Researcher: A histidine on a helix marks our site on a DNA-binding MarR family transcriptional regulator from Actinomycetes. The binder is a nanobody.

The target sequence is: MPIEEWPTMTTEPTPRADTAPDDRAAPAPEDLLEPLALVVRGHHDDLTAVAARHGLSTSQARALIALTEPMPMSALAAHLVCDASNATGLIGRMEARGLVVRTPAPGDRRSKVASRTPEGTALAHTIRAEMRAVHGALEALTPEERTALLPLLERLGQLLYA

The starting design is: QVQLVEYGGGSVQAGGYLRLSCVASGSIFYLYVMGWYRQAPGKERELVASINPGRGKYYADSVKGRFTISRDNAKNTVYLQMNSLKPEDTAVYYCAAISMLWGGSTYWGQGTQVTVSS

Predicted complex (target, then binder):
């Protein structure tokens, strides 16, 4: 029976004047989303600008710098978050420029492996050297700030991709 | 900084099997393309199998149907199950992790010997 309300006159009112300061002082997860997005946007904008200076799309530049070793086309497509036909088109343009070659995998003519040419390797190194926006921001942090930041970034990445 | 340690190499008779594993240290294993490469004496290193973050797989023709690559992201481990081994499979096997996120990096293990006799 009675869903008569409990007497509330003996209970504390809503939170006392010293409401839990640590609850109010801690950032909510939402408070971190926009700063995180800004860093991600800054990296993307930097890569896009550098790639454009060298006549590449952002995806082509990502593929070129990622090809430190010969790599199956399916691995590249997954990394670029695109389907196989998109990856084929992107790589075909780089091949036409002499930056990449595609060869049948040893012992597997149905699979293609992409690798950089010497010209592609030199361009990848140039692009990487020119990508300075996020690197420069990290250099401006103190060594203490970088030391604190590294494990937090690692933990967040693990949680995202667990 | 990613460090890779291979396990499971050894000597086996033709027709036998081995299971290699590669344990990665570091926090971003799940983003790497993981691969097994091998190098026989006097030959160039060749890609044997790889597995994407999304778990798409590649196998060289010489090992298709005999070798299986898999990954366990919770354990930061990639495996190579090697069945129906042949003398031609004799090589040092290397685990590699290829990062595509920041400037492209490849991390290599020290290698583990696989010897398939007679």
């Amino acid at each position: 029976m009675p869903i008569e309300e409990w007497p509330t006159m003996t209970t504390e009112p809503t939170p006392r004047a010293d409401t839990a300061p640590d609850d109010r002082a801690a950032p909510a997860p939402e408070d971190l989303l926009e700063p995180l997005a800004l860093v991600v946007r800054g990296h993307h904008d930097d890569l896009t600008a550098v790639a454009a200076r060298h006549g590449l799309s952002t995806s082509q530049a990502r593929a070129l710098i990622a090809l430190t070793e010969p790599m199956p086309m399916s691995a590249l497509a997954a990394h670029l978050v695109c389907d196989a036909s998109n990856a084929t088109g992107l790589i075909g343009r780089m091949e036409a420029r002499g930056l990449v070659v595609r060869t049948p995998a040893p012992g597997d003519r149905r699979s293609k492996v992409a690798s950089r040419t010497p010209e592609g390797t030199a361009l990848a190194h140039t692009i990487r050297a020119e990508m300075r926006a996020v690197h420069g921001a990290l250099e401006a942090l103190t060594p203490e700030e970088r030391t604190a930041l590294l494990p937090l970034l690692e933990r967040l990445g693990q949680l995202l991709y667990a | 900084q990613v460090q890779l340690v291979e396990y499971g190499g050894g000597s086996v008779q033709a027709g036998g099997y081995l299971r290699l594993s590669c344990v990665a240290s570091g926090s971003i294993f799940y983003l790497y393309v993981m691969g097994w490469y091998r190098q026989a004496p006097g030959k160039e290193r060749e890609l044997v199998a790889s597995i994407n973050p999304g778990r798409g797989k590649y196998y060289a023709d010489s090992v298709k149907g005999r070798f299986t690559i898999s990954r366990d992201n919770a354990k930061n481990t990639v495996y190579l199950q090697m069945n129906s081994l042949k003398p031609e499979d004799t090589a040092v096997y290397y685990c590699a992790a290829i990062s595509m996120l920041w400037g492209g990096s490849t991390y290599w293990g020290q290698g583990t010997q696989v010897t398939v006799s007679s």

Modeller: Every structure and binding change here is computed from a model of the interface, and none is measured. Numbering runs sequentially along each chain, without an antibody scheme.

That histidine is target His79, which the binder's Met100 initially touches. Also in CDR3, Trp102 meets target His43. In CDR2, Tyr58 rests on target Pro72, while CDR1 lies along the target helix carrying Glu154 and Tyr161.

Researcher: The first step mutates binder Tyr58 to Asp. Which binds more strongly, the variant or the starting design?

Modeller: The starting design, by prediction, so it remains the running best. A short, charged side chain replaces the ring on target Pro72, and the variant has no reliable placement from which to read contacts.

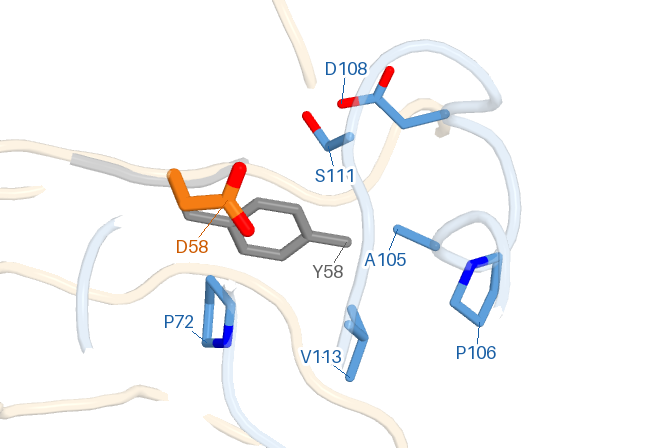
Tyr58 to Asp is overlaid on the earlier pose, with the old side chain gray, the new one orange, and target residues including Pro72 and Asp108 blue. Throughout, dashed lines are the polar contacts of just the one model drawn; the text counts only contacts that most of the models share.

Researcher: Is Tyr58 to Phe likely to gain or lose affinity?

Modeller: Likely neither; predicted affinity holds, and Tyr stays. Phe rests on target Pro72 just as Tyr does, suggesting that the hydroxyl is dispensable.

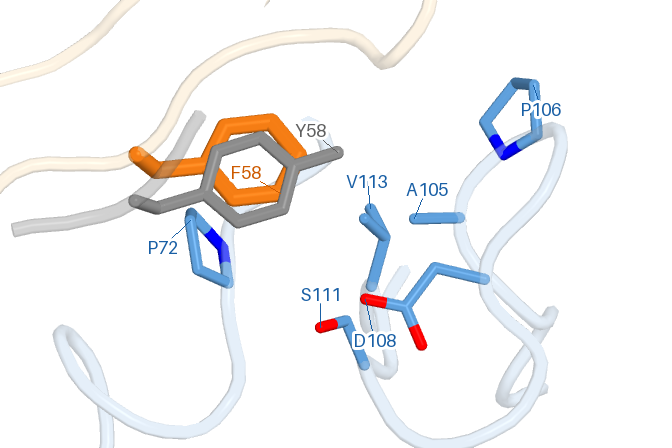
Tyr58 to Phe is shown with target Pro72, Pro106 and Val113.

Researcher: Sort Tyr59 to Gln, next door in CDR2: stronger binder, weaker binder or no change?

Modeller: No change is predicted, and the mutation is dropped. Neither side chain touches the target consistently. The binder's Ser27 and Ile28 pick up contacts with target Glu154, to no evident benefit.

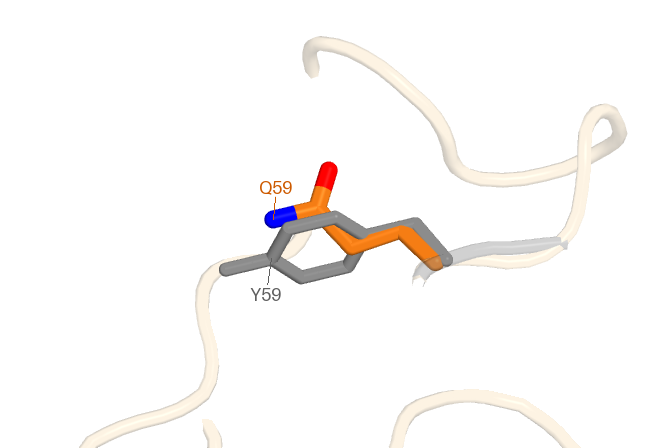
Tyr59 to Gln is shown with the old binder overlaid on the new pose and no target residue close enough to draw.

Researcher: Would Tyr30 to Phe, in CDR1, be a step backward?

Modeller: No, the prediction is more like standing still, so we keep Tyr. Either ring lies against target Gly157, Gln158 and Tyr161, so this hydroxyl also seems to add little.

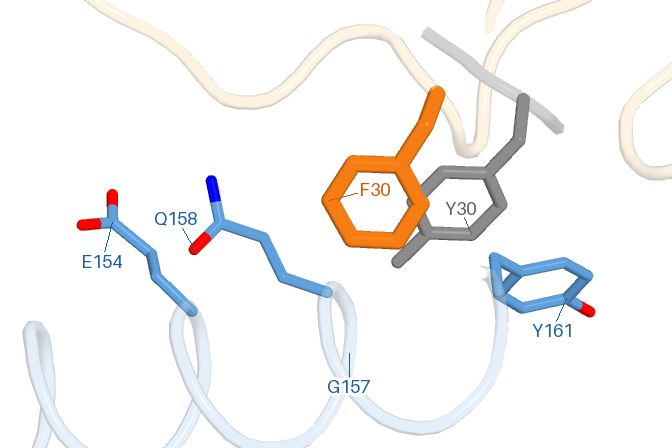
Tyr30 to Phe is shown with target Glu154, Gly157, Gln158 and Tyr161.

Researcher: Would the nanobody bind better or worse after Ser27 to Gly, in the same loop?

Modeller: Neither; modelled binding is similar, and Ser stays. Gly gives up Ser's contacts with target Glu154 and Gln158, and the binder shifts. Its Arg55 and Asn73 gain hydrogen bonds to the end of the target's backbone, while its Gly103 loses one to target Arg128. These changes may offset each other.

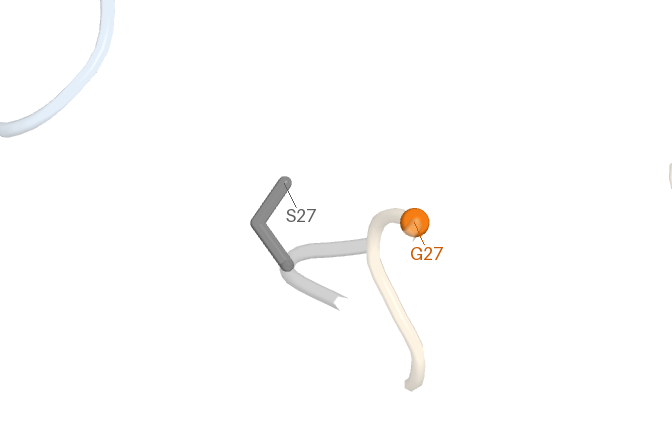
Ser27 to Gly is shown with the old binder overlaid on the new pose and no target residue within drawing range.

Researcher: How does Tyr58 to Arg rank against the running best?

Modeller: The running best is predicted to bind more strongly and is retained. The variant finds no dependable pose. Plausibly, a flexible, positively charged chain cannot reproduce the fit of a flat ring on target Pro72.

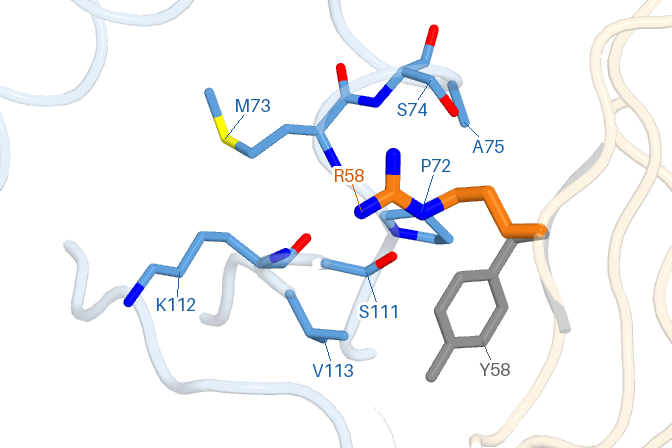
Tyr58 to Arg is overlaid on the earlier pose beside target Pro72, Ser74 and Ala75.

Researcher: Should we expect Tyr30 to Asp to gain or lose affinity?

Modeller: Neither is expected, and it is not carried forward. Tyr's packing against target Gly157, Gln158 and Tyr161 shrinks to a graze of Tyr161. Either that packing matters little, or other changes compensate, such as binder Asp61 no longer crowding the like-charged target Asp108.

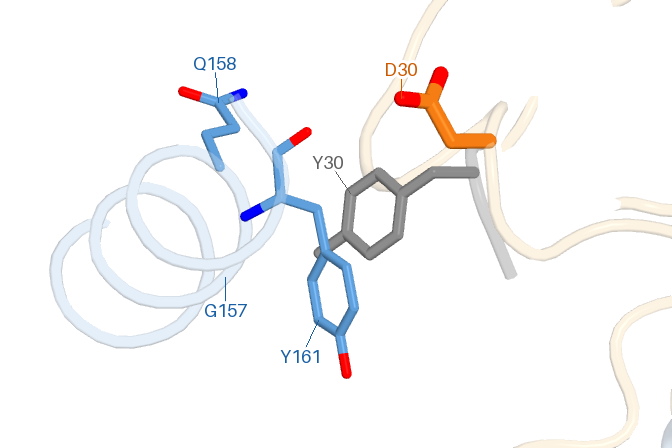
Tyr30 to Asp is shown with target Gly157, Gln158 and Tyr161.

Researcher: Where does Tyr58 to Asn belong: stronger, weaker or unchanged?

Modeller: It is a weaker binder in the prediction, so the starting design stands. Tyr's contact with target Pro72 gives way to an uncertain placement. Asn is neutral, which suggests that losing the ring hurts even when no charge is introduced.

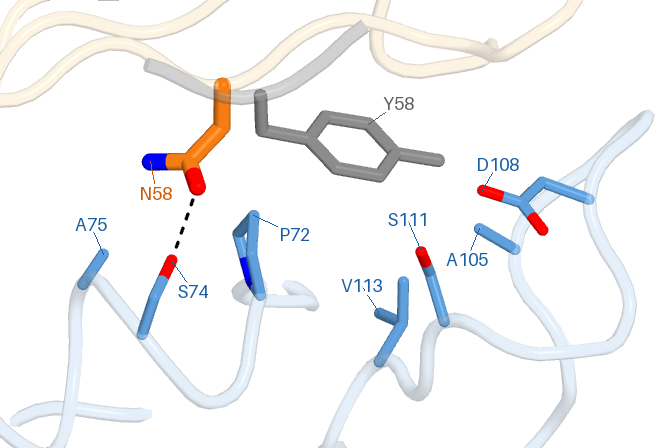
Tyr58 to Asn is shown with target Pro72, Ser74 and Ala75.

Researcher: Would Leu101 to Thr, in CDR3, set the binder back?

Modeller: No, it is a large predicted step forward and becomes the running best. Neither Leu nor Thr holds a steady contact with the target. Elsewhere, the binder's Ser50 and Asn52 gain hydrogen bonds to target His79, and Asn52 also nestles against it. Histidine can donate and accept hydrogen bonds, so these partners suit it. The smaller Thr may let the loops settle differently, but that is an inference.

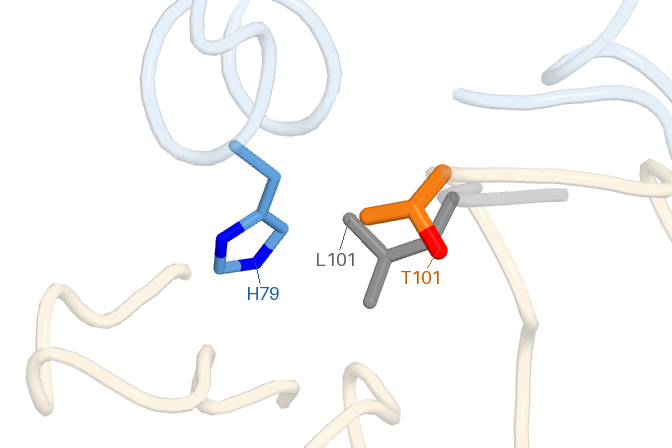
Leu101 to Thr is shown with target His79.

Researcher: With Thr101 in place, is binding better or worse after Gly56 to Phe, in CDR2?

Modeller: Neither; it is computed to be similar, and Gly stays. Gly only brushes target His79, whereas Phe leans on target Val81. Binder Trp102 gains a backbone hydrogen bond to target Arg128, but binder Asn52 loses its bond to His79, perhaps cancelling the gains.

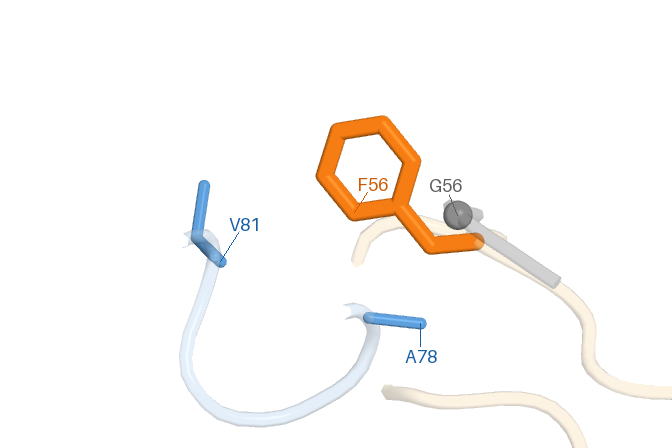
Gly56 to Phe is shown with target Ala78 and Val81.

Researcher: Rank Tyr58 to Lys against the running best. Which binds more strongly?

Modeller: The running best, by a wide predicted margin, so we keep it. Tyr58 now spans target Pro72, Ser74 and Ala75, while the Lys variant cannot be placed with confidence. That uncharged patch offers lysine no opposite charge to make up for the missing ring.

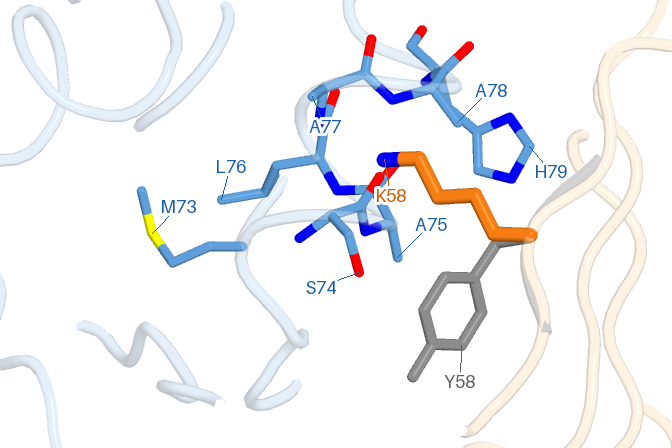
Tyr58 to Lys is overlaid on the earlier pose beside target Ser74, Ala75 and His79.

Researcher: Is Trp102 to Lys, in CDR3, likely to gain or lose affinity?

Modeller: It is predicted to lose affinity and is discarded. Trp presses against target His43 and Met131, whereas Lys hardly reaches target Ile65 and Arg128. Losing the broad indole surface is the likely cost, and a positive charge near arginine may add to it.

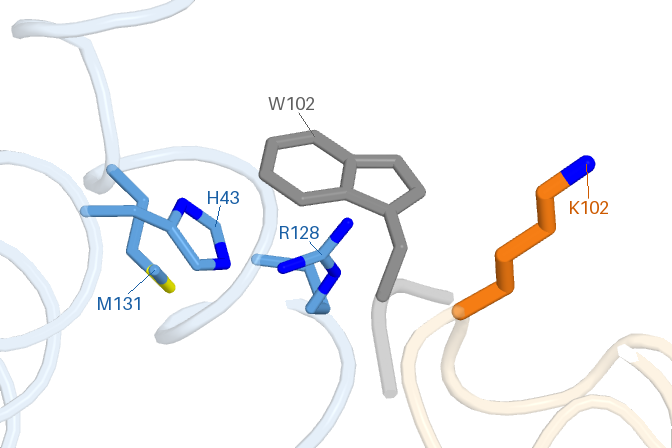
Trp102 to Lys is shown with target His43, Arg128 and Met131.

Researcher: Sort Tyr58 to Arg, this time on the Thr101 design: stronger, weaker or no change?

Modeller: Much weaker, as modelled, and Tyr stays. The ring's packing on target Pro72, Ser74 and Ala75 has no trustworthy counterpart, because the variant's pose is again uncertain. The larger penalty may reflect Tyr's broader footprint in this design.

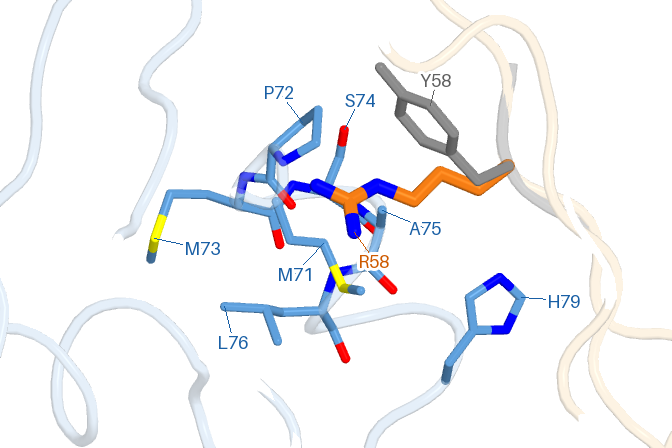
Tyr58 to Arg is overlaid on the earlier pose beside target Pro72, Ser74, Ala75 and His79.

Researcher: Would Gly104 to Asp, in CDR3, be a step backward?

Modeller: No, predicted binding takes a large step forward, making this the running best. Gly only skims target Ile65, Thr68 and Arg128. Asp forms a salt bridge with target Arg116, hydrogen-bonds to His125 and lies against Arg128. A carboxylate complements this basic patch, which probably explains much of the gain.

Nearby contacts also rearrange. Binder Ser99, through its backbone, takes over from Thr106 in bonding to target Thr68, and binder Ile98 replaces Trp108 against target Glu69.

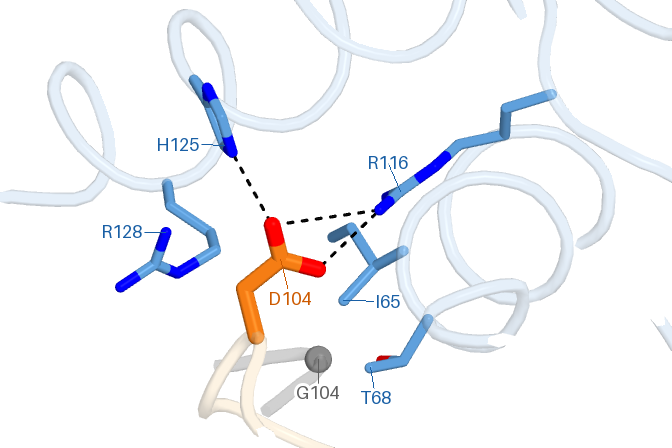
Gly104 to Asp is shown with target Arg116, His125 and Arg128.

Researcher: With Thr101 and Asp104 present, is binding better or worse after Tyr58 to Asn?

Modeller: Far worse, the prediction says, so Tyr remains. Asn keeps contact with target Ser74 and Ala75, even hydrogen-bonding to Ser74, but lets go of Pro72. The binder's Ser50 and Asn52 lose their hydrogen bonds to target His79, and its Val33 loses contact there too. New bonds elsewhere apparently cannot compensate. The ring may help hold this whole face in position.

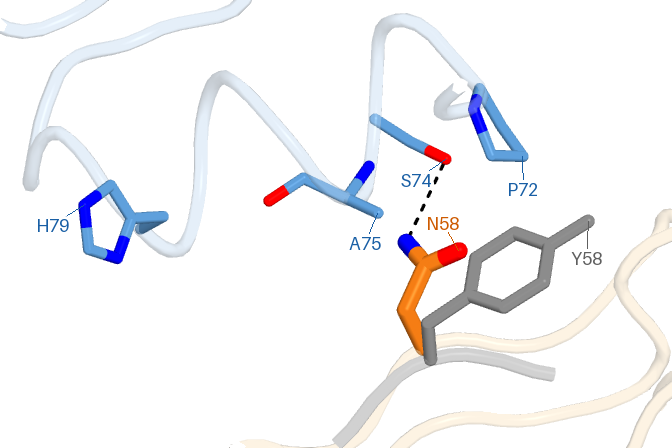
Tyr58 to Asn is shown with target Pro72, Ser74, Ala75 and His79.

Researcher: How do Gly56 to Asn in CDR2 and Ser105 to Asp in CDR3, made together, rank against the running best?

Modeller: The variant appears stronger in the prediction, and both mutations are kept. Asn56 lightly touches target Ala78, His79 and Val81, where Gly brushes only His79. Asp105, like Ser, just grazes target Thr68.

Elsewhere, binder Ile98 gains packing against target Thr68 and Met71, and binder Asp104 gains a hydrogen bond to Thr68, while binder Asn52 loses its bond to His79. The mutated residues' own contacts do not explain the gain, and neither can be credited alone.

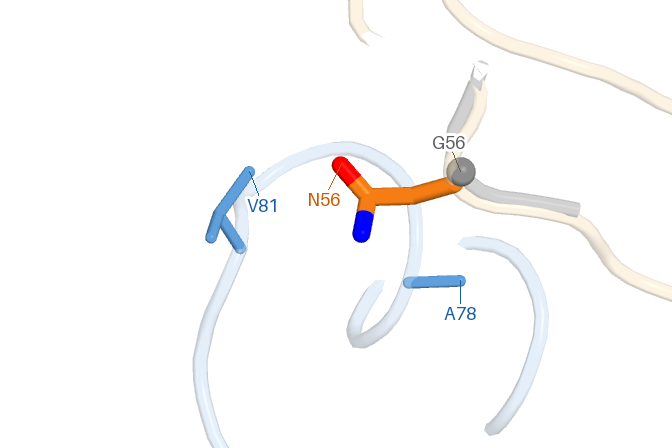
Gly56 to Asn is shown with target Ala78 and Val81.

Researcher: Which design is best overall?

Modeller: The one combining Leu101 to Thr, Gly104 to Asp, Gly56 to Asn and Ser105 to Asp. It is predicted to bind far better than the start, with a confidently modelled interface.

Its sequence is: QVQLVEYGGGSVQAGGYLRLSCVASGSIFYLYVMGWYRQAPGKERELVASINPGRNKYYADSVKGRFTISRDNAKNTVYLQMNSLKPEDTAVYYCAAISMTWGDDTYWGQGTQVTVSS

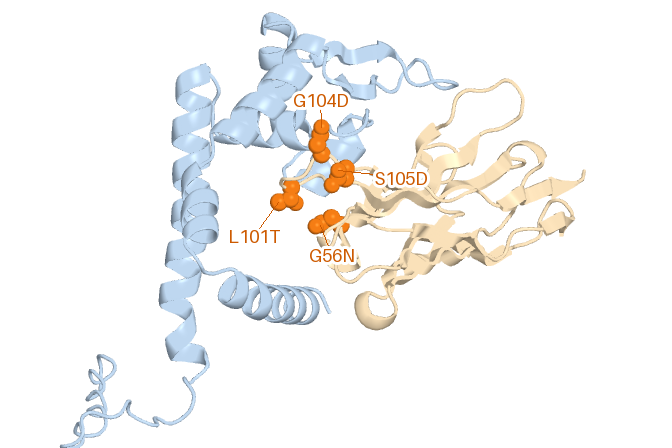
The whole final complex is shown with the target pale blue, the binder pale orange, and side chains that differ from the start as orange spheres.

Researcher: What does this target want from a binder?

Modeller: The predictions favor an aromatic ring at binder position 58, over target Pro72, Ser74 and Ala75. Tyr serves, and Phe matches it in the starting design. They also favor Trp at binder position 102 against target His43, and Asp at 104 among target Arg116, His125 and Arg128, where it finally forms salt bridges with both arginines.

Thr is preferred to Leu at binder position 101, apparently for indirect reasons, and Asn56 and Asp105 are supported only as a pair. In the final model, the binder's Val33, Ser50, Asn52 and Met100 surround target His79, though none is tested by mutation. Binder positions 27, 30 and 59 tolerate the mutations tried without improving.

The predictions argue against Lys at binder position 102 and, most consistently, against trading the ring at 58 for a charged or small polar side chain.